# Mutations in a minibinder against septicolysin

The target was septicolysin from Poribacteria bacterium, possibly a single domain of it.

Target sequence: MIVKLAEALILRADCQKRIQQLETRLINNAMVQDRETPAEDPSQLRLELEDISEQLLLLIKRINKTNSLSQVDEDLTFSDALANRDILHLKYGIYRDLAQAATVTQTRHSKSEVKFNSTVDVKEIQELASRLAQEHRQLDARIQEANWRVELLE

Starting binder: SRVERMRRELEREMRELGRRIKYYLRSGEPIPIEELLEQMGEIIRNFYAFLEAADEAGVPEEDLEDVKEQLEMLERAAARLFRAAREQ

Structure prediction before any mutation:
Amino acid sequence: MIVKLAEALILRADCQKRIQQLETRLINNAMVQDRETPAEDPSQLRLELEDISEQLLLLIKRINKTNSLSQVDEDLTFSDALANRDILHLKYGIYRDLAQAATVTQTRHSKSEVKFNSTVDVKEIQELASRLAQEHRQLDARIQEANWRVELLE
Amino acid sequence: SRVERMRRELEREMRELGRRIKYYLRSGEPIPIEELLEQMGEIIRNFYAFLEAADEAGVPEEDLEDVKEQLEMLERAAARLFRAAREQ
Repeated sequence: MIVKLAEALILRADCQKRIQQLETRLINNAMVQDRETPAEDPSQLRLELEDISEQLLLLIKRINKTNSLSQVDEDLTFSDALANRDILHLKYGIYRDLAQAATVTQTRHSKSEVKFNSTVDVKEIQELASRLAQEHRQLDARIQEANWRVELLE
Repeated sequence: SRVERMRRELEREMRELGRRIKYYLRSGEPIPIEELLEQMGEIIRNFYAFLEAADEAGVPEEDLEDVKEQLEMLERAAARLFRAAREQ
């Protein structure tokens, strides 16, 4: 009996991993030498795959329902919080990479007569990336804490 | 340092829960799922508190990968435990 959202999320990841492993096992046992049997019975592997796939499907449906209806905070659903977190992470990555790309550094492949200059205020961009990283961690911490508090809906 | 003390305490908590999970998986005793879920939830809170302190102290992201990997391994063990509890 699954009680918490966090439990369901962990089981979903486990199901996904087990399915990935089953795919490999099925392919490895798809053919054998004449008059031999495969190391693992493909019929049994298929039954296991169908069982785990059904479990995964039910988990996905309940998790999606919970994310849509339950709240991380009094005014923020899991769906909205997850979207906010994703965008924070996306922006962080972009500004981190921009700051690194705009930083004047020595390179073995630079031509001696070609100079490069930053087009942005690198310090400002680094500070922005730092704030985005902090916001992402804080929101992620709140989401994770809520995952362990909030019950999985039917 | 404060960050290093937090890391050691977190790693101790993760090892303790890991040992409890292994025990229940092997013993066949009834799994105290609510207690173990509370313990896991506390570890998660402490993990994010540690990440915040590490960021404030300027710890490089690469130095945090081992702790993150330990948590991932614990979550995989927890998945096995959750499956076993459902079969009881």

Nothing was tested in the laboratory: all structures and effects on binding are a model's predictions.

## Helix 2 and its neighbouring helices

R26E+D55E+F82Q was predicted to weaken binding greatly relative to the starting binder, the initial reference. R26, in helix 1, had no stable target contact, but D55 in helix 2 formed a salt bridge with target R137, and F82 in helix 3 lay against target E7, I10 and L11. The mutant could not be placed reliably, and no single mutation could be blamed.

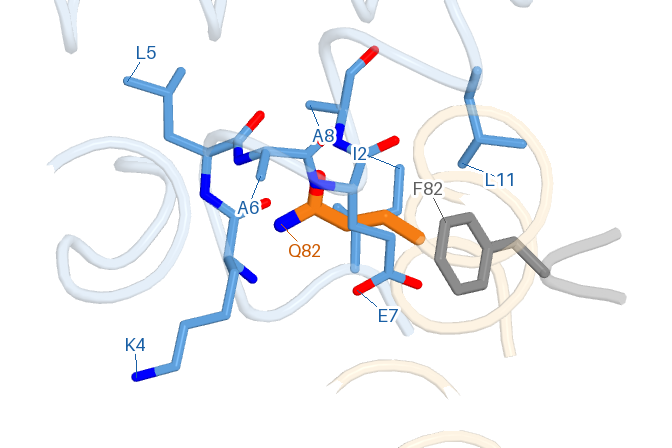
F82Q overlaid on the reference pose near target K4, E7 and L11, with the old side chain gray, the new one orange and target residues blue. These views use one predicted model apiece and draw its polar contacts as dashes; the text goes by what most predictions agree on, which may be fewer bonds.

E52T, in helix 2, was predicted to weaken binding. The glutamate had only grazed target Q138, and the mutant's pose was uncertain, so the contacts offered little explanation.

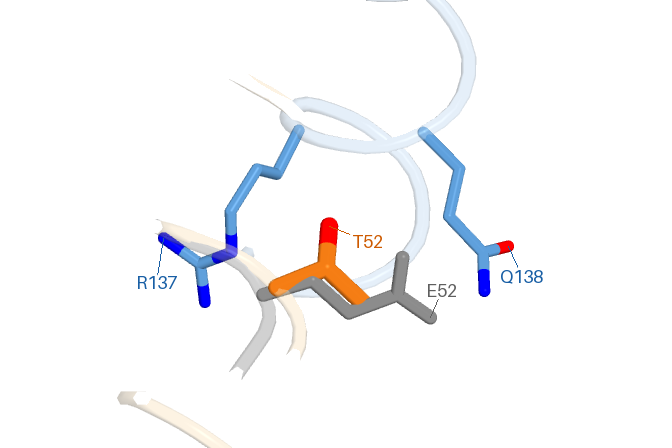
E52T with target R137 and Q138.

For Y48F, the model predicted much weaker binding. This helix 2 tyrosine had rested on target A141 and Q144 and hydrogen-bonded to D140. Phenylalanine lacks the hydroxyl, which may have mattered at this partly polar site, although no dependable pose emerged.

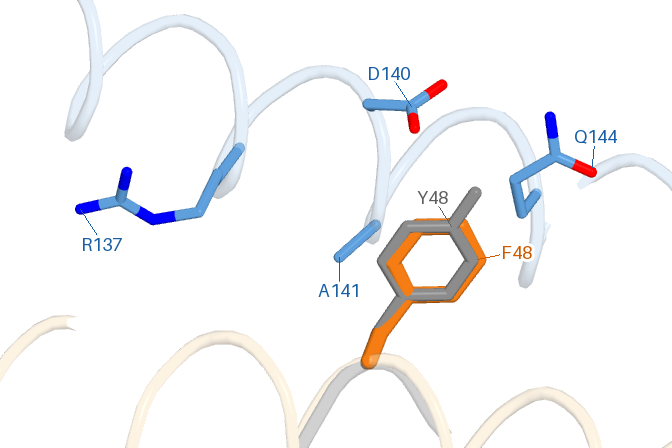
Y48F overlaid on the reference pose, with target D140, A141 and Q144.

## Helix 3

K68R was predicted to strengthen binding greatly and became the reference. The lysine had made no lasting contact, whereas the arginine lay near target R137, a like-charge pairing that could hardly explain the gain. The pose shifted, however: binder E34 reached target M1, binder R45 met W148 and R149, and binder R76 left the similarly charged K17. Binder M40 lost W148, and Y48 lost its hydrogen bond to D140. The benefit probably came from this overall reseating.

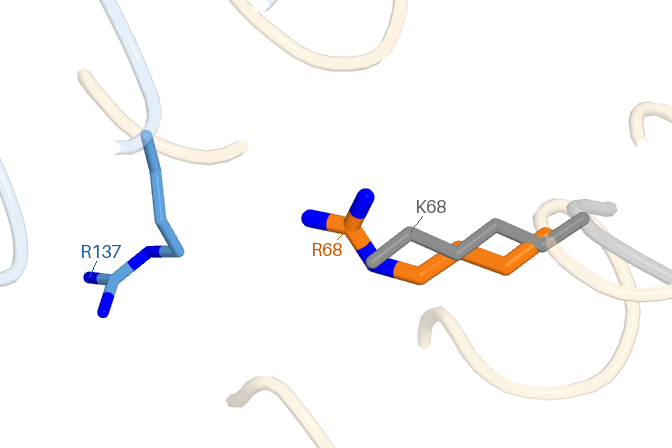
K68R with target R137, the old binder overlaid on the new pose.

A78N was predicted to weaken binding sharply, and its pose was unresolved. The alanine had just touched target W148. Asparagine is more polar and less suited to a helix, either of which might have been costly beside that ring.

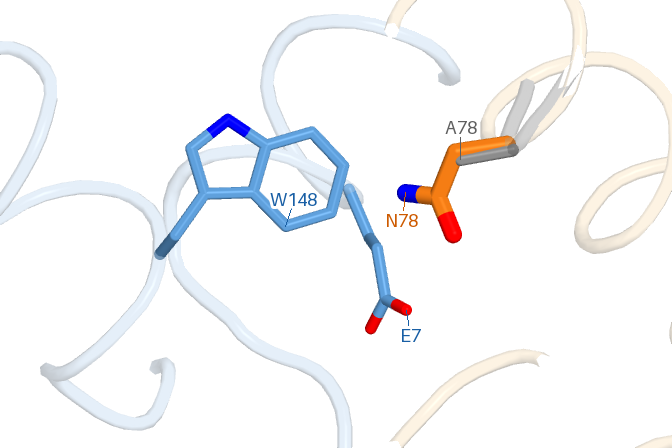
A78N overlaid on the reference pose, with target E7 and W148.

Much weaker binding was also predicted for E75L, which gave no trustworthy pose. The glutamate had only marginal contact with target W148, too little to account for the cost of a hydrophobic replacement.

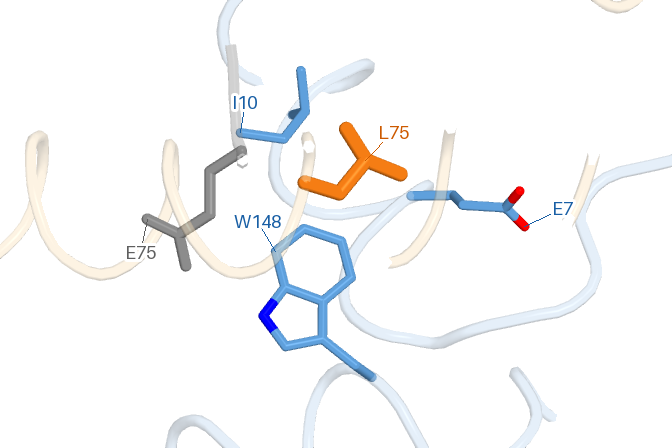
E75L with target E7, I10 and W148.

## The surface around target R137, A141 and W148

D55Q was predicted to weaken binding substantially. The aspartate had made a backbone hydrogen bond with target Q134 and a salt bridge with R137. The mutant's placement was uncertain, but neutral glutamine cannot form that bridge, a plausible cause.

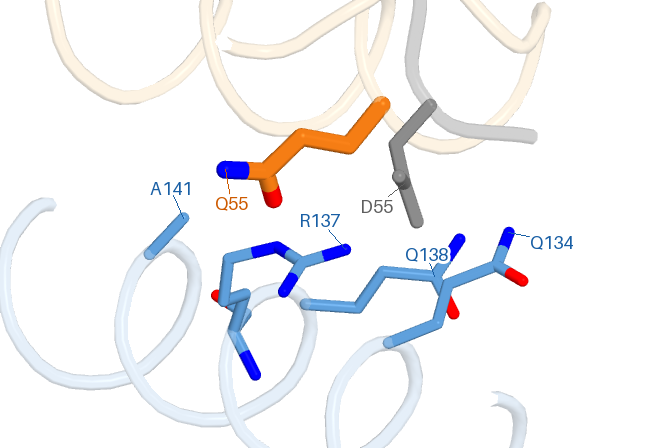
D55Q with target Q134, R137 and Q138.

Y48W brought a large predicted weakening, again without a reliable pose. In the reference, the tyrosine fitted against target A141, Q144 and E145. As both a smaller and a larger ring had failed, the site appeared to suit tyrosine's combination of shape and polarity.

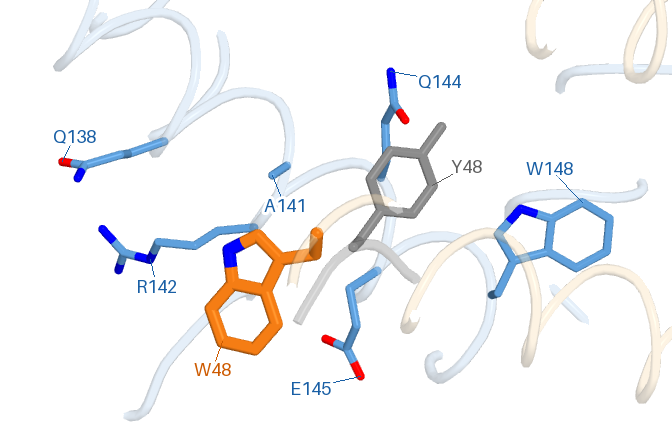
Y48W with target A141, Q144 and E145.

A78S was predicted to weaken binding considerably. Serine kept alanine's faint contact with target W148, while binder Y48 lost its packing on A141. Together with A78N, this suggested that position 78 tolerated polarity, or reduced helix propensity, poorly.

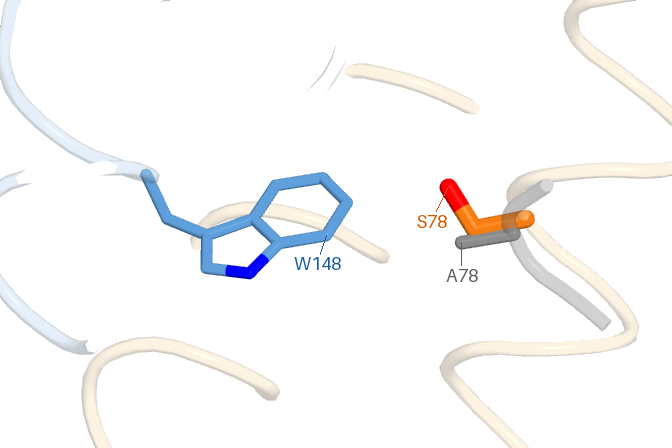
A78S with target W148.

With L37E, in helix 2, predicted binding weakened greatly. Leucine had brushed target E7, whereas glutamate formed a salt bridge with K4. The pose shifted, restoring the contacts of binder M40 with W148 and Y48 with D140, but pulling binder E34 off M1 and R45 off W148 and R149. The new bridge apparently could not compensate for this partial reversal of the K68R arrangement.

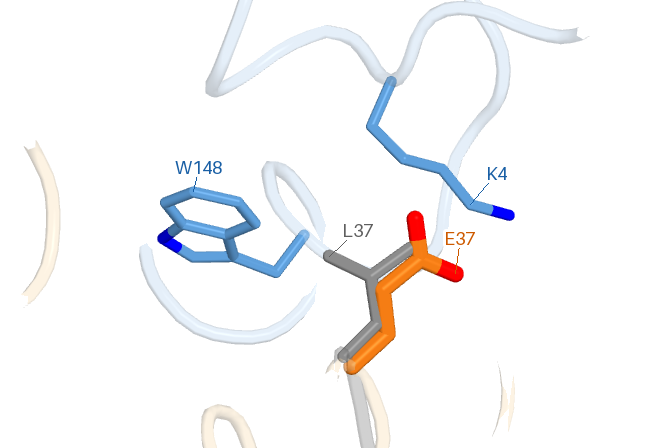
L37E with target K4 and W148, the old binder overlaid on the new pose.

## The middle of helix 2

E52R was predicted to strengthen binding and joined K68R in the reference. The glutamate had by then come to lie against target Q138 and R142. Arginine made a backbone hydrogen bond with Q138 and packed along A141 and R142, despite sharing the latter's charge. Given the earlier loss with the short threonine, reach may have mattered more here than charge.

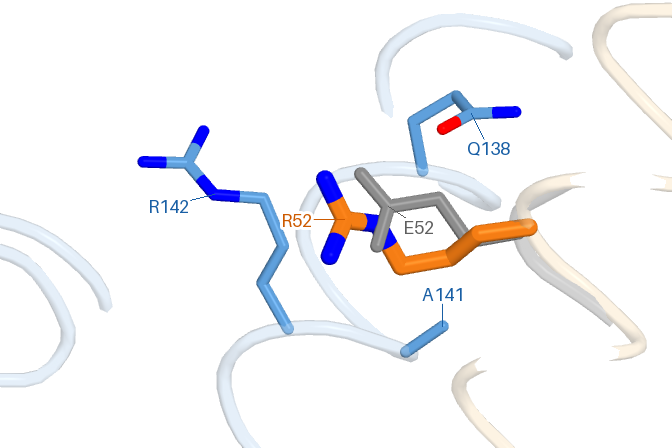
E52R with target Q138, A141 and R142.

A49R left predicted binding essentially unchanged and was not kept. Alanine had no persistent contact, and arginine added a salt bridge with target E145. The cost of desolvating and ordering the charged side chains may have offset their attraction.

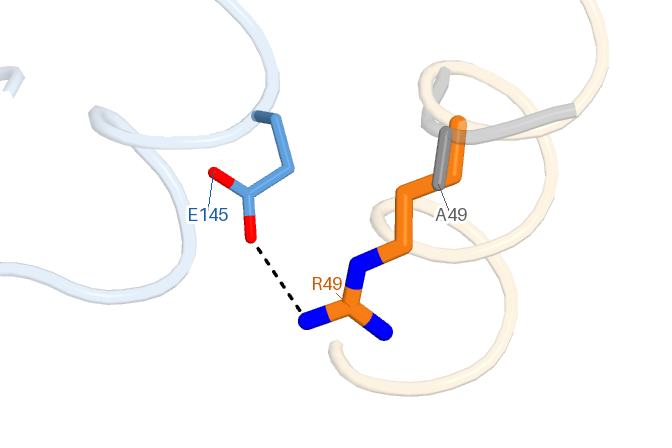
A49R with target E145.

## The target's N-terminal region and W148

F82V was predicted to weaken binding markedly. Phenylalanine had covered target M1, E7 and L11, whereas the smaller valine contacted E7, I10 and L11. The pose moved: binder L37 gained E7 and W148 and M40 gained W148, but E34 lost M1 and R45 lost W148 and R149. The resemblance to L37E suggested that this rearrangement was costly.

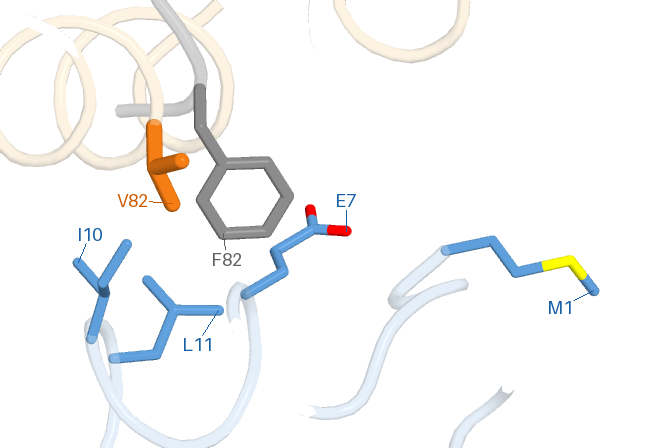
F82V with target M1, E7, I10 and L11.

G41S+F82V+R86V was predicted to strengthen binding, and all three mutations entered the reference. In helix 2, glycine 41 had scarcely reached target W148, whereas serine packed against it and hydrogen-bonded to its backbone. V82 again traded target M1 for I10, and V86, in helix 3, retained arginine's contact with L11. Binder R83 lost its salt bridge with target D14, but R45 kept its contacts. Since F82V alone had been unfavorable, one or both partners presumably compensated, perhaps by anchoring the pose. Neither was tested separately.

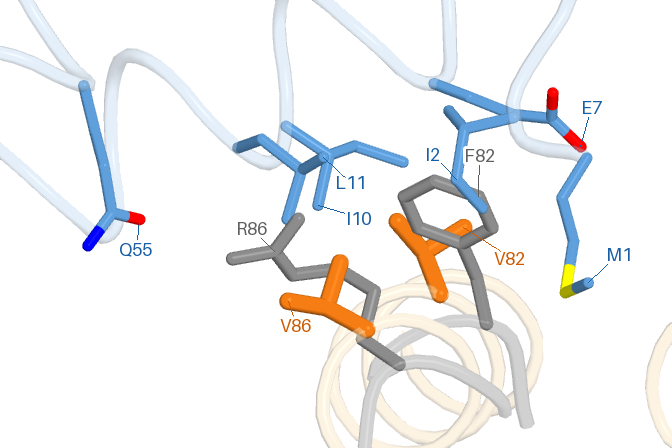
F82V and R86V with target M1, E7, I10 and L11.

E75R was predicted to weaken binding greatly and was not retained. In place of glutamate's slight contact with target W148, arginine packed on V3 and E7 and formed a salt bridge with E7, but in a different pose. With leucine also unfavorable, glutamate may have helped maintain the binder's orientation in a way its direct contacts did not reveal.

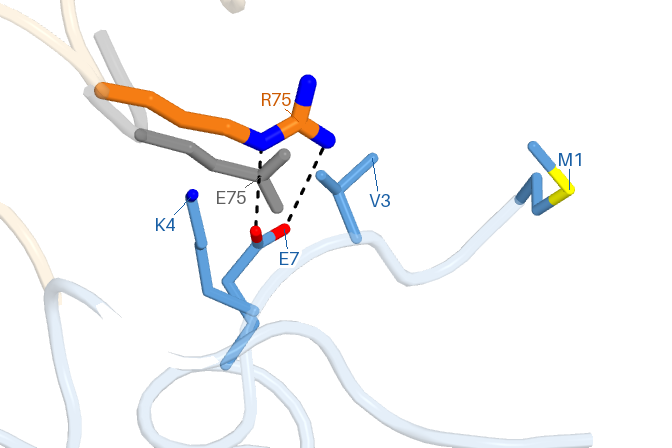
E75R with target V3 and E7, the old binder overlaid on the new pose.

## The overall interface

The best design carried G41S+E52R+K68R+F82V+R86V. It had a confidently modelled interface and was predicted to bind much more strongly than the starting binder.

Final binder: SRVERMRRELEREMRELGRRIKYYLRSGEPIPIEELLEQMSEIIRNFYAFLRAADEAGVPEEDLEDVREQLEMLERAAARLVRAAVEQ

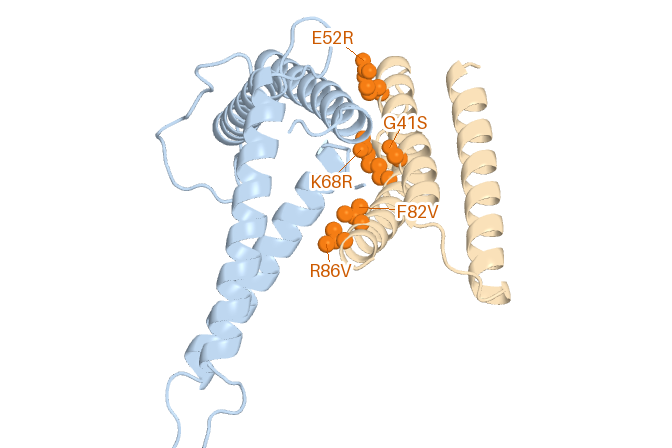
The final complex, with the target pale blue, the binder pale orange and side chains differing from the start as orange spheres.

The predictions favored a binder that surrounded target W148 with S41, I44, R45 and a small, nonpolar A78, with R45 also reaching target E145 and R149. Along helix 2, they favored tyrosine at 48 against target A141, Q144 and E145, and a long arginine at 52 across Q138, A141 and R142. Acidic binder residues D55 and E61 paired with target R137. On helix 3, nonpolar A79, V82 and V86 covered target I10 and L11, and R83 lay against D14, although valine at 82 was favored only alongside G41S+R86V. Arginine at 68 and glutamate at 75 were preferred, apparently for indirect reasons.

The predictions argued against exchanging Y48 for another aromatic residue, neutralizing D55, shortening residue 52 or making residue 78 polar. New salt bridges from positions 37, 49 and 75 brought no predicted gain, and those that came with a changed pose accompanied large losses.